# Mutating a minibinder against an HNH nuclease domain-containing protein

The target is an HNH nuclease domain-containing protein, or possibly one domain of it.

Target sequence: MEEVWKDHPYYDFLSVSSFGRVKIKPFTAITNNGGVRLFVGKPYSGYREKDGRMVFVNRKRKFKKRIHILVCEIFHGEKPFPNAVVMHLDDNPSNNRADNLQWGSQKDNLNTESFIAYCKSRVGDDNPRIKGMQKFI

Our starting point is an 86-residue minibinder: QLREMVIELLLKFVKKIHGKPNLSDEELAELIKELARELKELIKKYMKSPKSRAKLIERVEKQMKKFIPGNGGDGQYEFYFNFPDQ

The predicted pose of the binder on its target:
């Protein structure tokens, strides 16, 4: 499939692609000296965390969000229920292509053979991610 | 007068890109080249000093080359336009 970009429905500064890339939408701003600044965002796949998940960070907007959430929200709709999590169908947390992602329940995600094997390979059952206590803003 | 026209031109450029989220790198490069041409025309039309005009045109060209990925620049997508006091 070809790469498709869509604007994020909540974060009006952000576009997200079906290949798991993000970019800041273009904007202008007036500088302190009365000049003008034009910014055109460069697409990228985010920063890779230790566990392989990709994150988008923008310090000036105090914005940090995992890319798989952004992709799912745009290409698969809002969470179908409050505790929905994103499932990576190929078990590769760096692969945020829209066709590799789906919403799922915390219970379904923890019980898949692939997810169970992934969690055991990382730290066993004490992995904070499995306990659902991931704190990213 | 130049400041306001440059700002308006940049806002038109931003609005055009917002309407086309799936622009290719080639299409974006062509739009940036067009923007650079339009900026230089405004500078030529509204700046009185030939030396200031030439200097500002050179800065526009230099920044716009960096703005186009793979054209010898570092891939930066930021442009700053500071207006001289006439």
């Amino acid at each position: 499939m070809e790469e498709v970009w869509k604007d994020h429905p909540y974060y009006d500064f952000l576009s997200v692609s079906s290949f798991g890339r993000v970019k800041i939408k273009p904007f202008t701003a007036i500088t302190n000296n009365g000049g003008v600044r034009l910014f055109v965002g460069k697409p990228y796949s985010g920063y890779r965390e230790k566990d392989g998940r990709m994150v988008f960070v923008n310090r000036k907007r105090k914005f940090k969000k995992r890319i798989h959430i952004l992709v799912c929200e745009i290409f698969h709709g809002e969470k179908p229920f409050p505790n929905a999590v994103v499932m990576h169908l190929d078990d590769n947390p760096s692969n945020n292509r829209a066709d590799n992602l789906q919403w799922g329940s915390q219970k379904d995600n923890l019980n898949t053979e692939s997810f169970i094997a992934y969690c055991k390979s990382r730290v066993g059952d004490d992995n904070p991610r499995i306990k659902g206590m991931q704190k990213f803003i | 007068q130049l400041r306001e026209m440059v700002i308006e031109l940049l806002l038109k450029f931003v609005k055009k890109i917002h309407g086309k989220p799936n622009l290719s790198d080639e299409e974006l490069a062509e739009l940036i080249k067009e923007l650079a041409r339009e900026l230089k025309e405004l500078i030529k039309k509204y700046m009185k000093s030939p030396k200031s005009r030439a200097k500002l045109i050179e800065r526009v060209e230099k920044q716009m080359k960096k703005f186009i990925p793979g054209n010898g620049g570092d891939g930066q997508y930021e442009f700053y336009f500071n207006f001289p006091d006439q």

The site centers on the target's strands and loops from K23 to P43, with W5 alongside. The binder's first helix lies across this surface, and its strand pairs with the target backbone at V36, L38 and V40.

All structures and binding effects here are computed, with no experimental measurements behind them. Each trial mutates the best design so far, called the parent.

## Trial 1: Y77W, E78H and F81Y

With these mutations, the binder is predicted to bind about as well as before, so the parent stays. W77 shifts its packing from target V40 to K42, H78 gives up the salt bridge to target R37, and Y81 stops packing against target V36. Backbone pairing survives, which may cushion those losses.

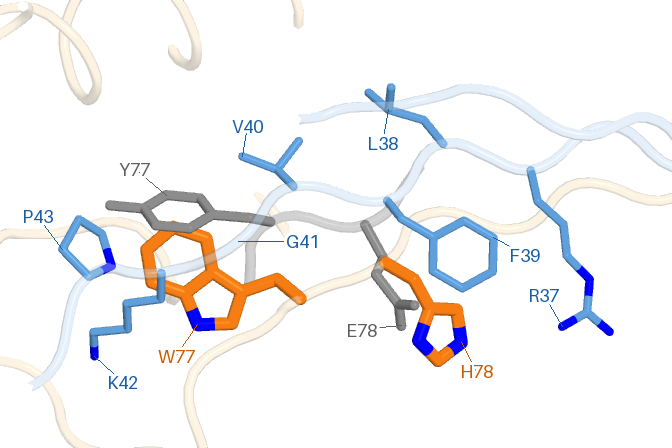
Y77W and E78H beside target R37 to P43, with old side chains gray, new ones orange and target residues blue. Dashes in these pictures mark polar contacts in a single prediction; the text counts only contacts that most of the models share.

## Trial 2: L11K, H18Y and L28V

This set makes a far poorer predicted binder. Lysine only grazes target T28, where leucine nestled. Y18 hydrogen-bonds to target D7 but loses histidine's hold on target P26, while position 28 remains peripheral. The first helix probably sits less securely.

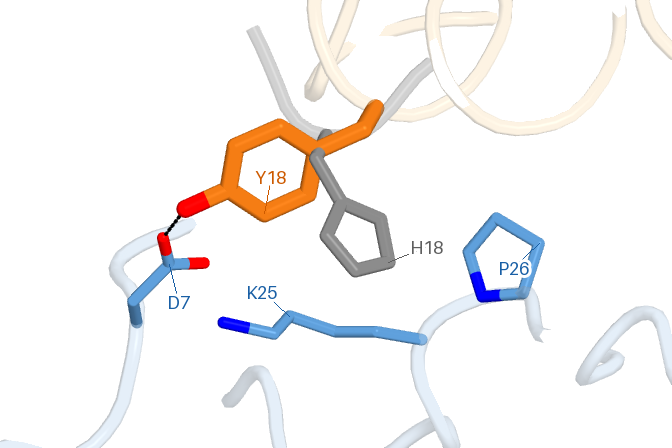
H18Y with target D7, K25 and P26.

## Trial 3: N22Q, E78S and Y80L

The computed verdict is a loss. Q22 keeps its bond to the target's W5 backbone but leaves V4. At target R37, S78 swaps a salt bridge for a hydrogen bond, and L80 cannot supply tyrosine's hydroxyl. Binder P21 also lets go of target W5 and K23.

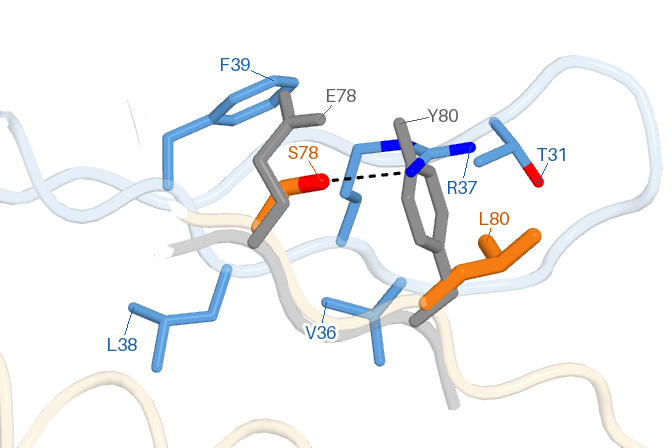
E78S and Y80L with target T31 and V36 to F39.

## Trial 4: L28M, L35A and G75R

Here the binder ends up with worse predicted binding. M28 reaches target V40, and R75 hydrogen-bonds to target K42, Y44 and V57. However, binder H18 and N22 lose their bonds to the target backbone. A35 makes no steady contact, and shrinking this leucine may weaken the binder's own core.

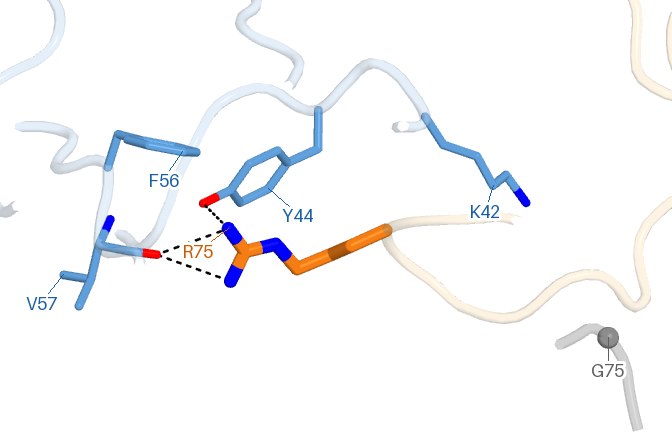
G75R near target K42, Y44, F56 and V57, with the parent overlaid on the new pose.

## Trial 5: R3L, V14A and F83Q

Relative to the parent, this variant is expected to bind far worse. L3 touches target V36 but cannot make arginine's hydrogen bond to target G34. The smaller A14 no longer reaches target F27, and polar Q83 abandons target G35 and V36.

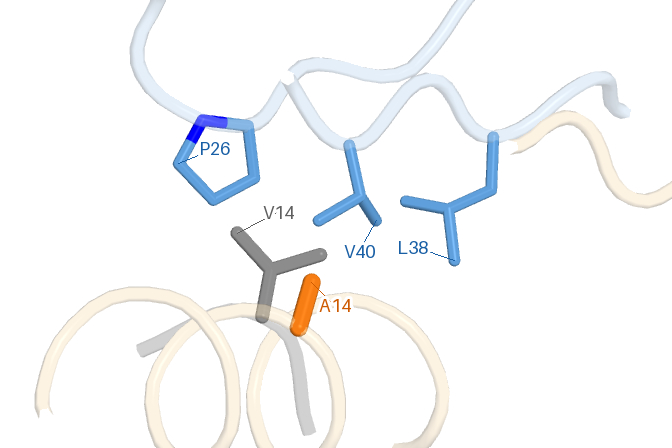
V14A near target P26, L38 and V40, with the parent overlaid on the new pose.

## Trial 6: L35I, D74E and F83Q

The prediction for this trio is a loss. I35, like leucine, only brushes target L38, while the longer E74 reaches target Y44. Q83 again leaves target G35 and V36, suggesting that this patch prefers a nonpolar partner.

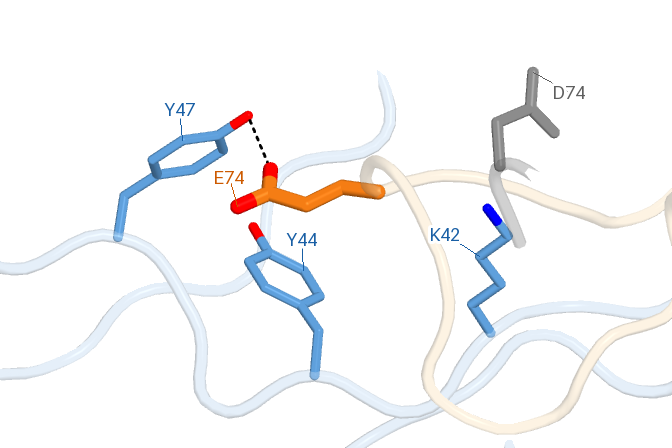
D74E near target K42, Y44 and Y47, with the parent overlaid on the new pose.

## Trial 7: L10A, L11V and F83R

These mutations leave the binder much worse off in the model. A10 is too short to cover target V36 and L38, V11 hardly reaches target T28, and R83 finds no lasting partner. Together they strip hydrophobic contact from the site, a likely cause.

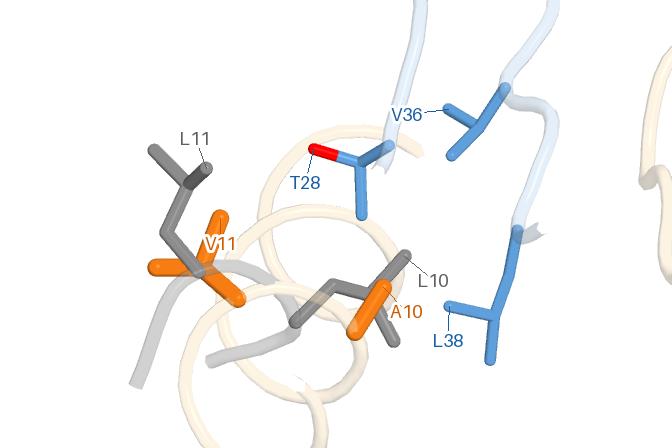
L10A and L11V with target T28, V36 and L38.

## Trial 8: R3Y, H18I and L35D

This combination yields a far poorer predicted binder, with no reliable placement on the target. The parent's R3 and H18 hydrogen-bond to the target backbone at G34 and P26. Isoleucine's side chain cannot do that, and D35 puts charge where leucine may support the fold.

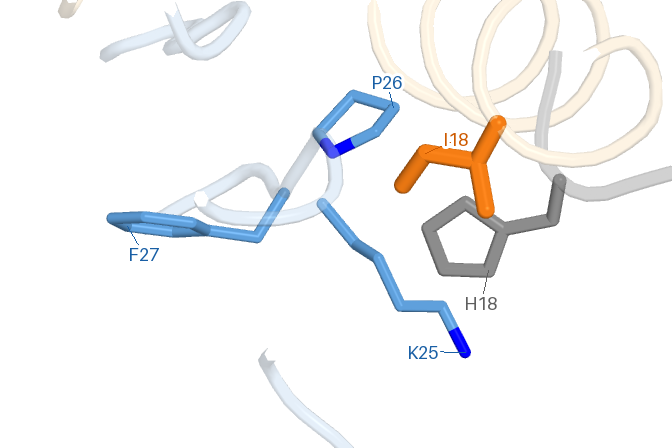
H18I near target K25, P26 and F27, with the variant overlaid on the parent's pose.

## Trial 9: N22Q, M64L and F79L

The modelled result is a loss. Q22 retains only its bond to the target's W5 backbone, and binder P21 again releases target W5 and K23. L79 preserves phenylalanine's contacts with target L38, and position 64 stays off the interface. Both N22Q trials suggest that the longer amide unsettles its loop.

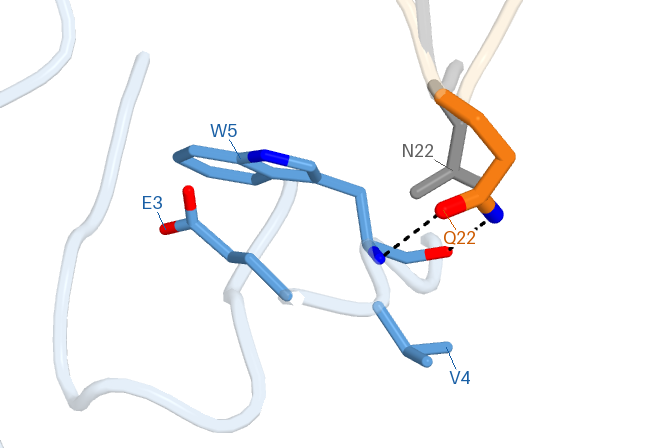
N22Q with target E3, V4 and W5.

## Trial 10: G73A, Q76P and Y77R

The binder comes out with better predicted binding and becomes the new parent. R77 keeps tyrosine's contacts with target V40, adds side-chain hydrogen bonds to the target's V40 and G41 backbone, and lies against K42. P76 rests on target F39, which glutamine never held, and A73 skims target K42. Proline and alanine may also stiffen the loop, though no mutation can be credited alone.

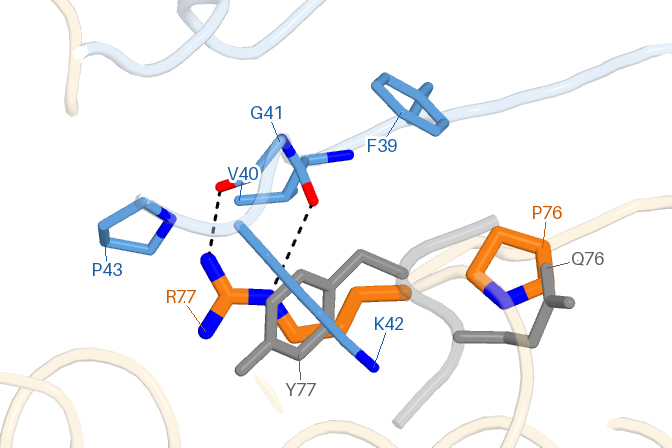
Y77R and Q76P with target F39 to P43.

## Trial 11: R3I, I17M and F81A

Against the new parent, this is a far weaker predicted binder that cannot be placed with confidence. I3 cannot make arginine's bond to target G34, and flexible methionine replaces the isoleucine against target P26. F81 pairs with target V36 through its backbone, so its ring may matter for supporting the strand.

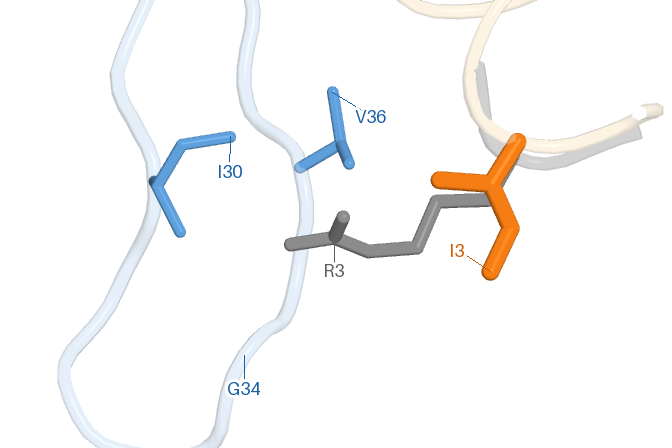
R3I near target I30, G34 and V36, with the variant overlaid on the parent's pose.

## Trial 12: V14T, G19A and E78S

The computed call is a loss. T14 keeps valine's packing against target P26 and F27 and adds a hydrogen bond to target T28. A19 stays clear of the target. S78 forfeits the salt bridge to target R37, while binder F13 and F79 stop packing against target L38, possibly outweighing the new bond.

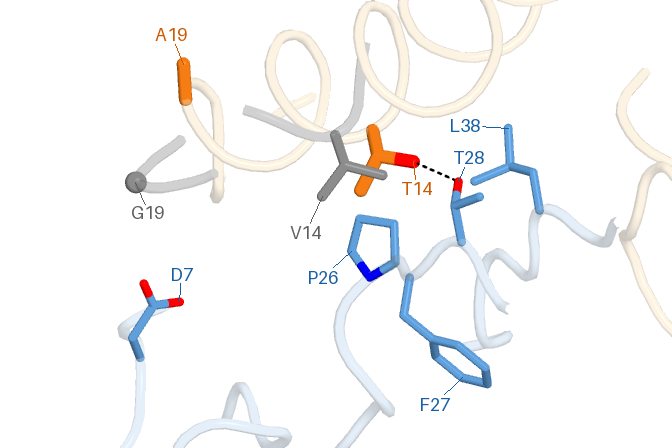
V14T and G19A with target D7, P26, F27, T28 and L38.

## Trial 13: L10K, P76L and Y80N

Predicted binding ends up far worse, and the arrangement of the complex is uncertain. K10 brings charge to a position that sat against target T28 and L38. L76 removes the rigid ring beside target F39, and N80 removes the aromatic ring covering target T31 and R37.

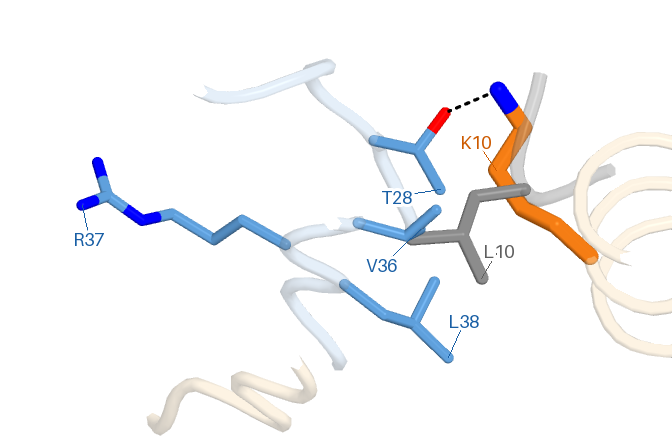
L10K with target T28, V36, R37 and L38.

## Trial 14: L11Y, L35R and P76I

These changes make a much poorer predicted binder, without a dependable binding position. Tyrosine may be too bulky for leucine's place against target T28. R35 adds charge at the fringe of target L38, and I76 replaces the proline that met target F39.

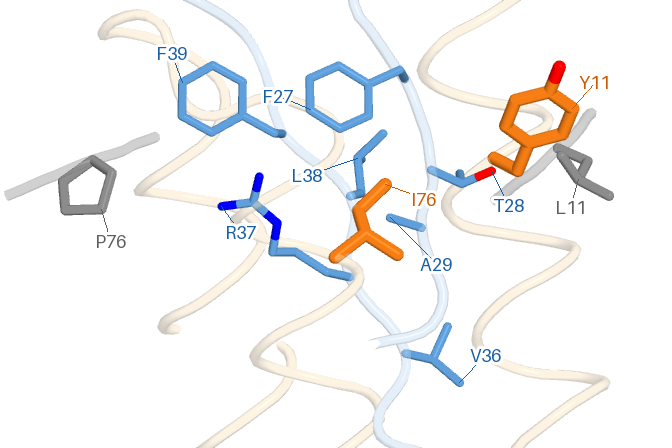
L11Y and P76I near target F27 to A29 and V36 to F39, with the variant overlaid on the parent's pose.

## Trial 15: I17F, N22L and E78Q

The model returns a large loss and no trustworthy complex. F17 adds bulk beside target P26, L22 cannot make asparagine's bond to the target's W5 backbone, and Q78 lacks the charge that paired with target R37. Any of these could contribute.

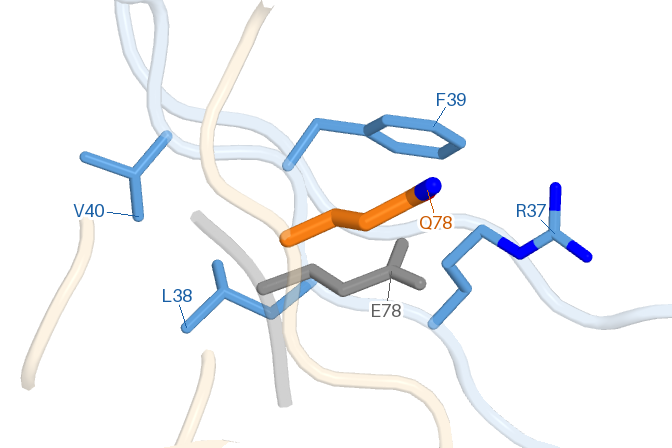
E78Q with target R37 to V40.

## Trial 16: P76A, F81Y and N82Q

The binder is again expected to bind far worse, and its position is unresolved. A76 removes the proline against target F39, Y81 adds a hydroxyl near target V36, and Q82 lengthens a residue that scarcely met target G35. F81Y was tolerated in trial 1, so suspicion leans toward losing the proline.

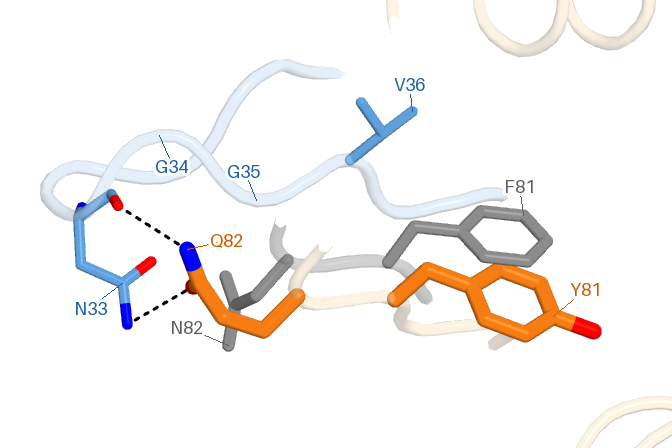
F81Y and N82Q with target N33 to V36.

## Trial 17: V14M, G19Y and E78D

This variant is a far poorer binder by prediction. M14 extends valine's reach to target T28 and L38, Y19 finds no steady partner, and D78 keeps the salt bridge to target R37. Binder L11, H18 and P21 each lose contact, so methionine's bulk or the loss of a flexible glycine may disturb the helix and following loop.

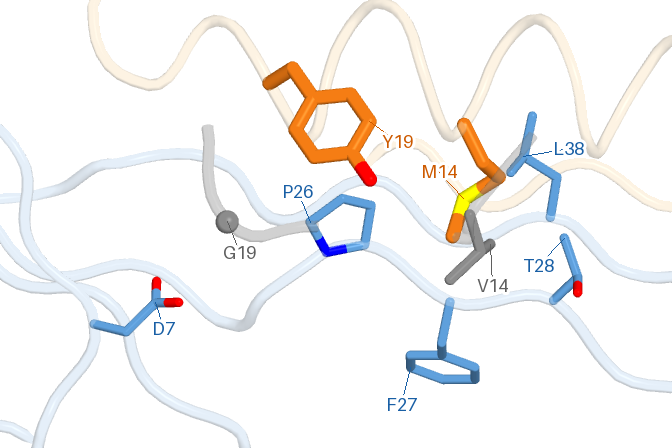
V14M and G19Y with target D7, P26, F27, T28 and L38.

## Trial 18: F67P, A73V and R77K

The predicted outcome is a large loss, and the binder shifts on the target. P67 loses phenylalanine's contact with target V40 and may disrupt its own helix. V73 drifts from target K42. K77 keeps arginine's charge but loses its hydrogen bonds to target V40 and G41.

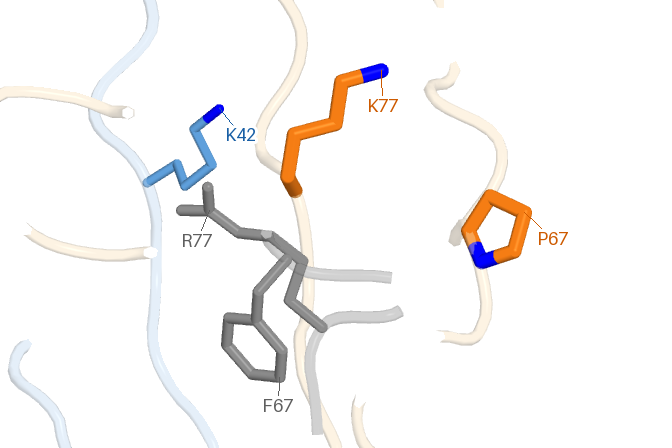
R77K and F67P near target K42, with the parent overlaid on the new pose.

## Trial 19: V14T, D25E and Y80H

Predicted binding improves, and these mutations are kept. T14 again hydrogen-bonds to target T28 while packing against P26 and F27. The longer E25 reaches target P43, and H80 preserves tyrosine's contacts with target T31 and R37. V14T also appeared in the weaker trial 12, so the accompanying mutations evidently matter.

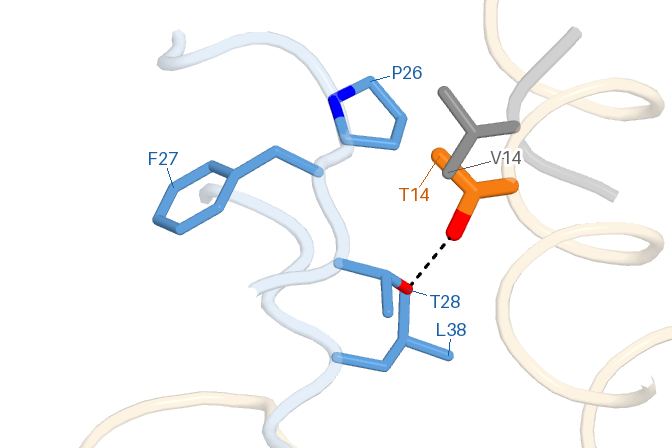
V14T with target P26, F27, T28 and L38.

## The final design

The best design comes from trial 19 and carries V14T, D25E, G73A, Q76P, Y77R and Y80H. It is predicted to bind far better than the start, with a confidently modelled interface.

Final sequence: QLREMVIELLLKFTKKIHGKPNLSEEELAELIKELARELKELIKKYMKSPKSRAKLIERVEKQMKKFIPGNGADGPREFHFNFPDQ

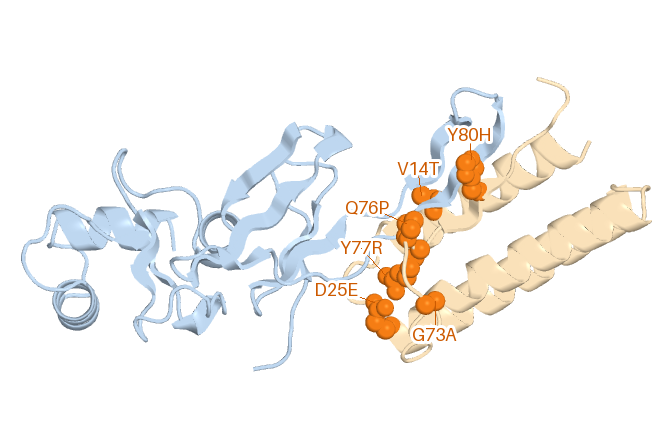
The final complex, with the target pale blue, the binder pale orange and side chains changed from the start as orange spheres.

## What this target wants

Mutations always came in groups, so individual preferences are inferences. Along the binder's first helix, the predictions favor leucines at 10 and 11 against target T28, V36 and L38, and a compact, branched residue at 14 beside target P26. Threonine there can also bond to target T28. Binder R3, H18 and N22 supply polar side chains for the target backbone at G34, P26 and W5.

Around the binder's strand, the predictions favor intact pairing with target V36, L38 and V40, proline at 76 against target F39, and arginine at 77 for the target's V40 and G41 backbone. Aromatic rings suit binder positions 80, 81 and 83. Glutamate at 78 complements target R37, although one variant held level without it.

The predictions argue against shrinking or charging the hydrophobic contacts, enlarging side chains along the first helix, and replacing P76. They also caution against chasing new contacts at the edge of the site while established ones slip.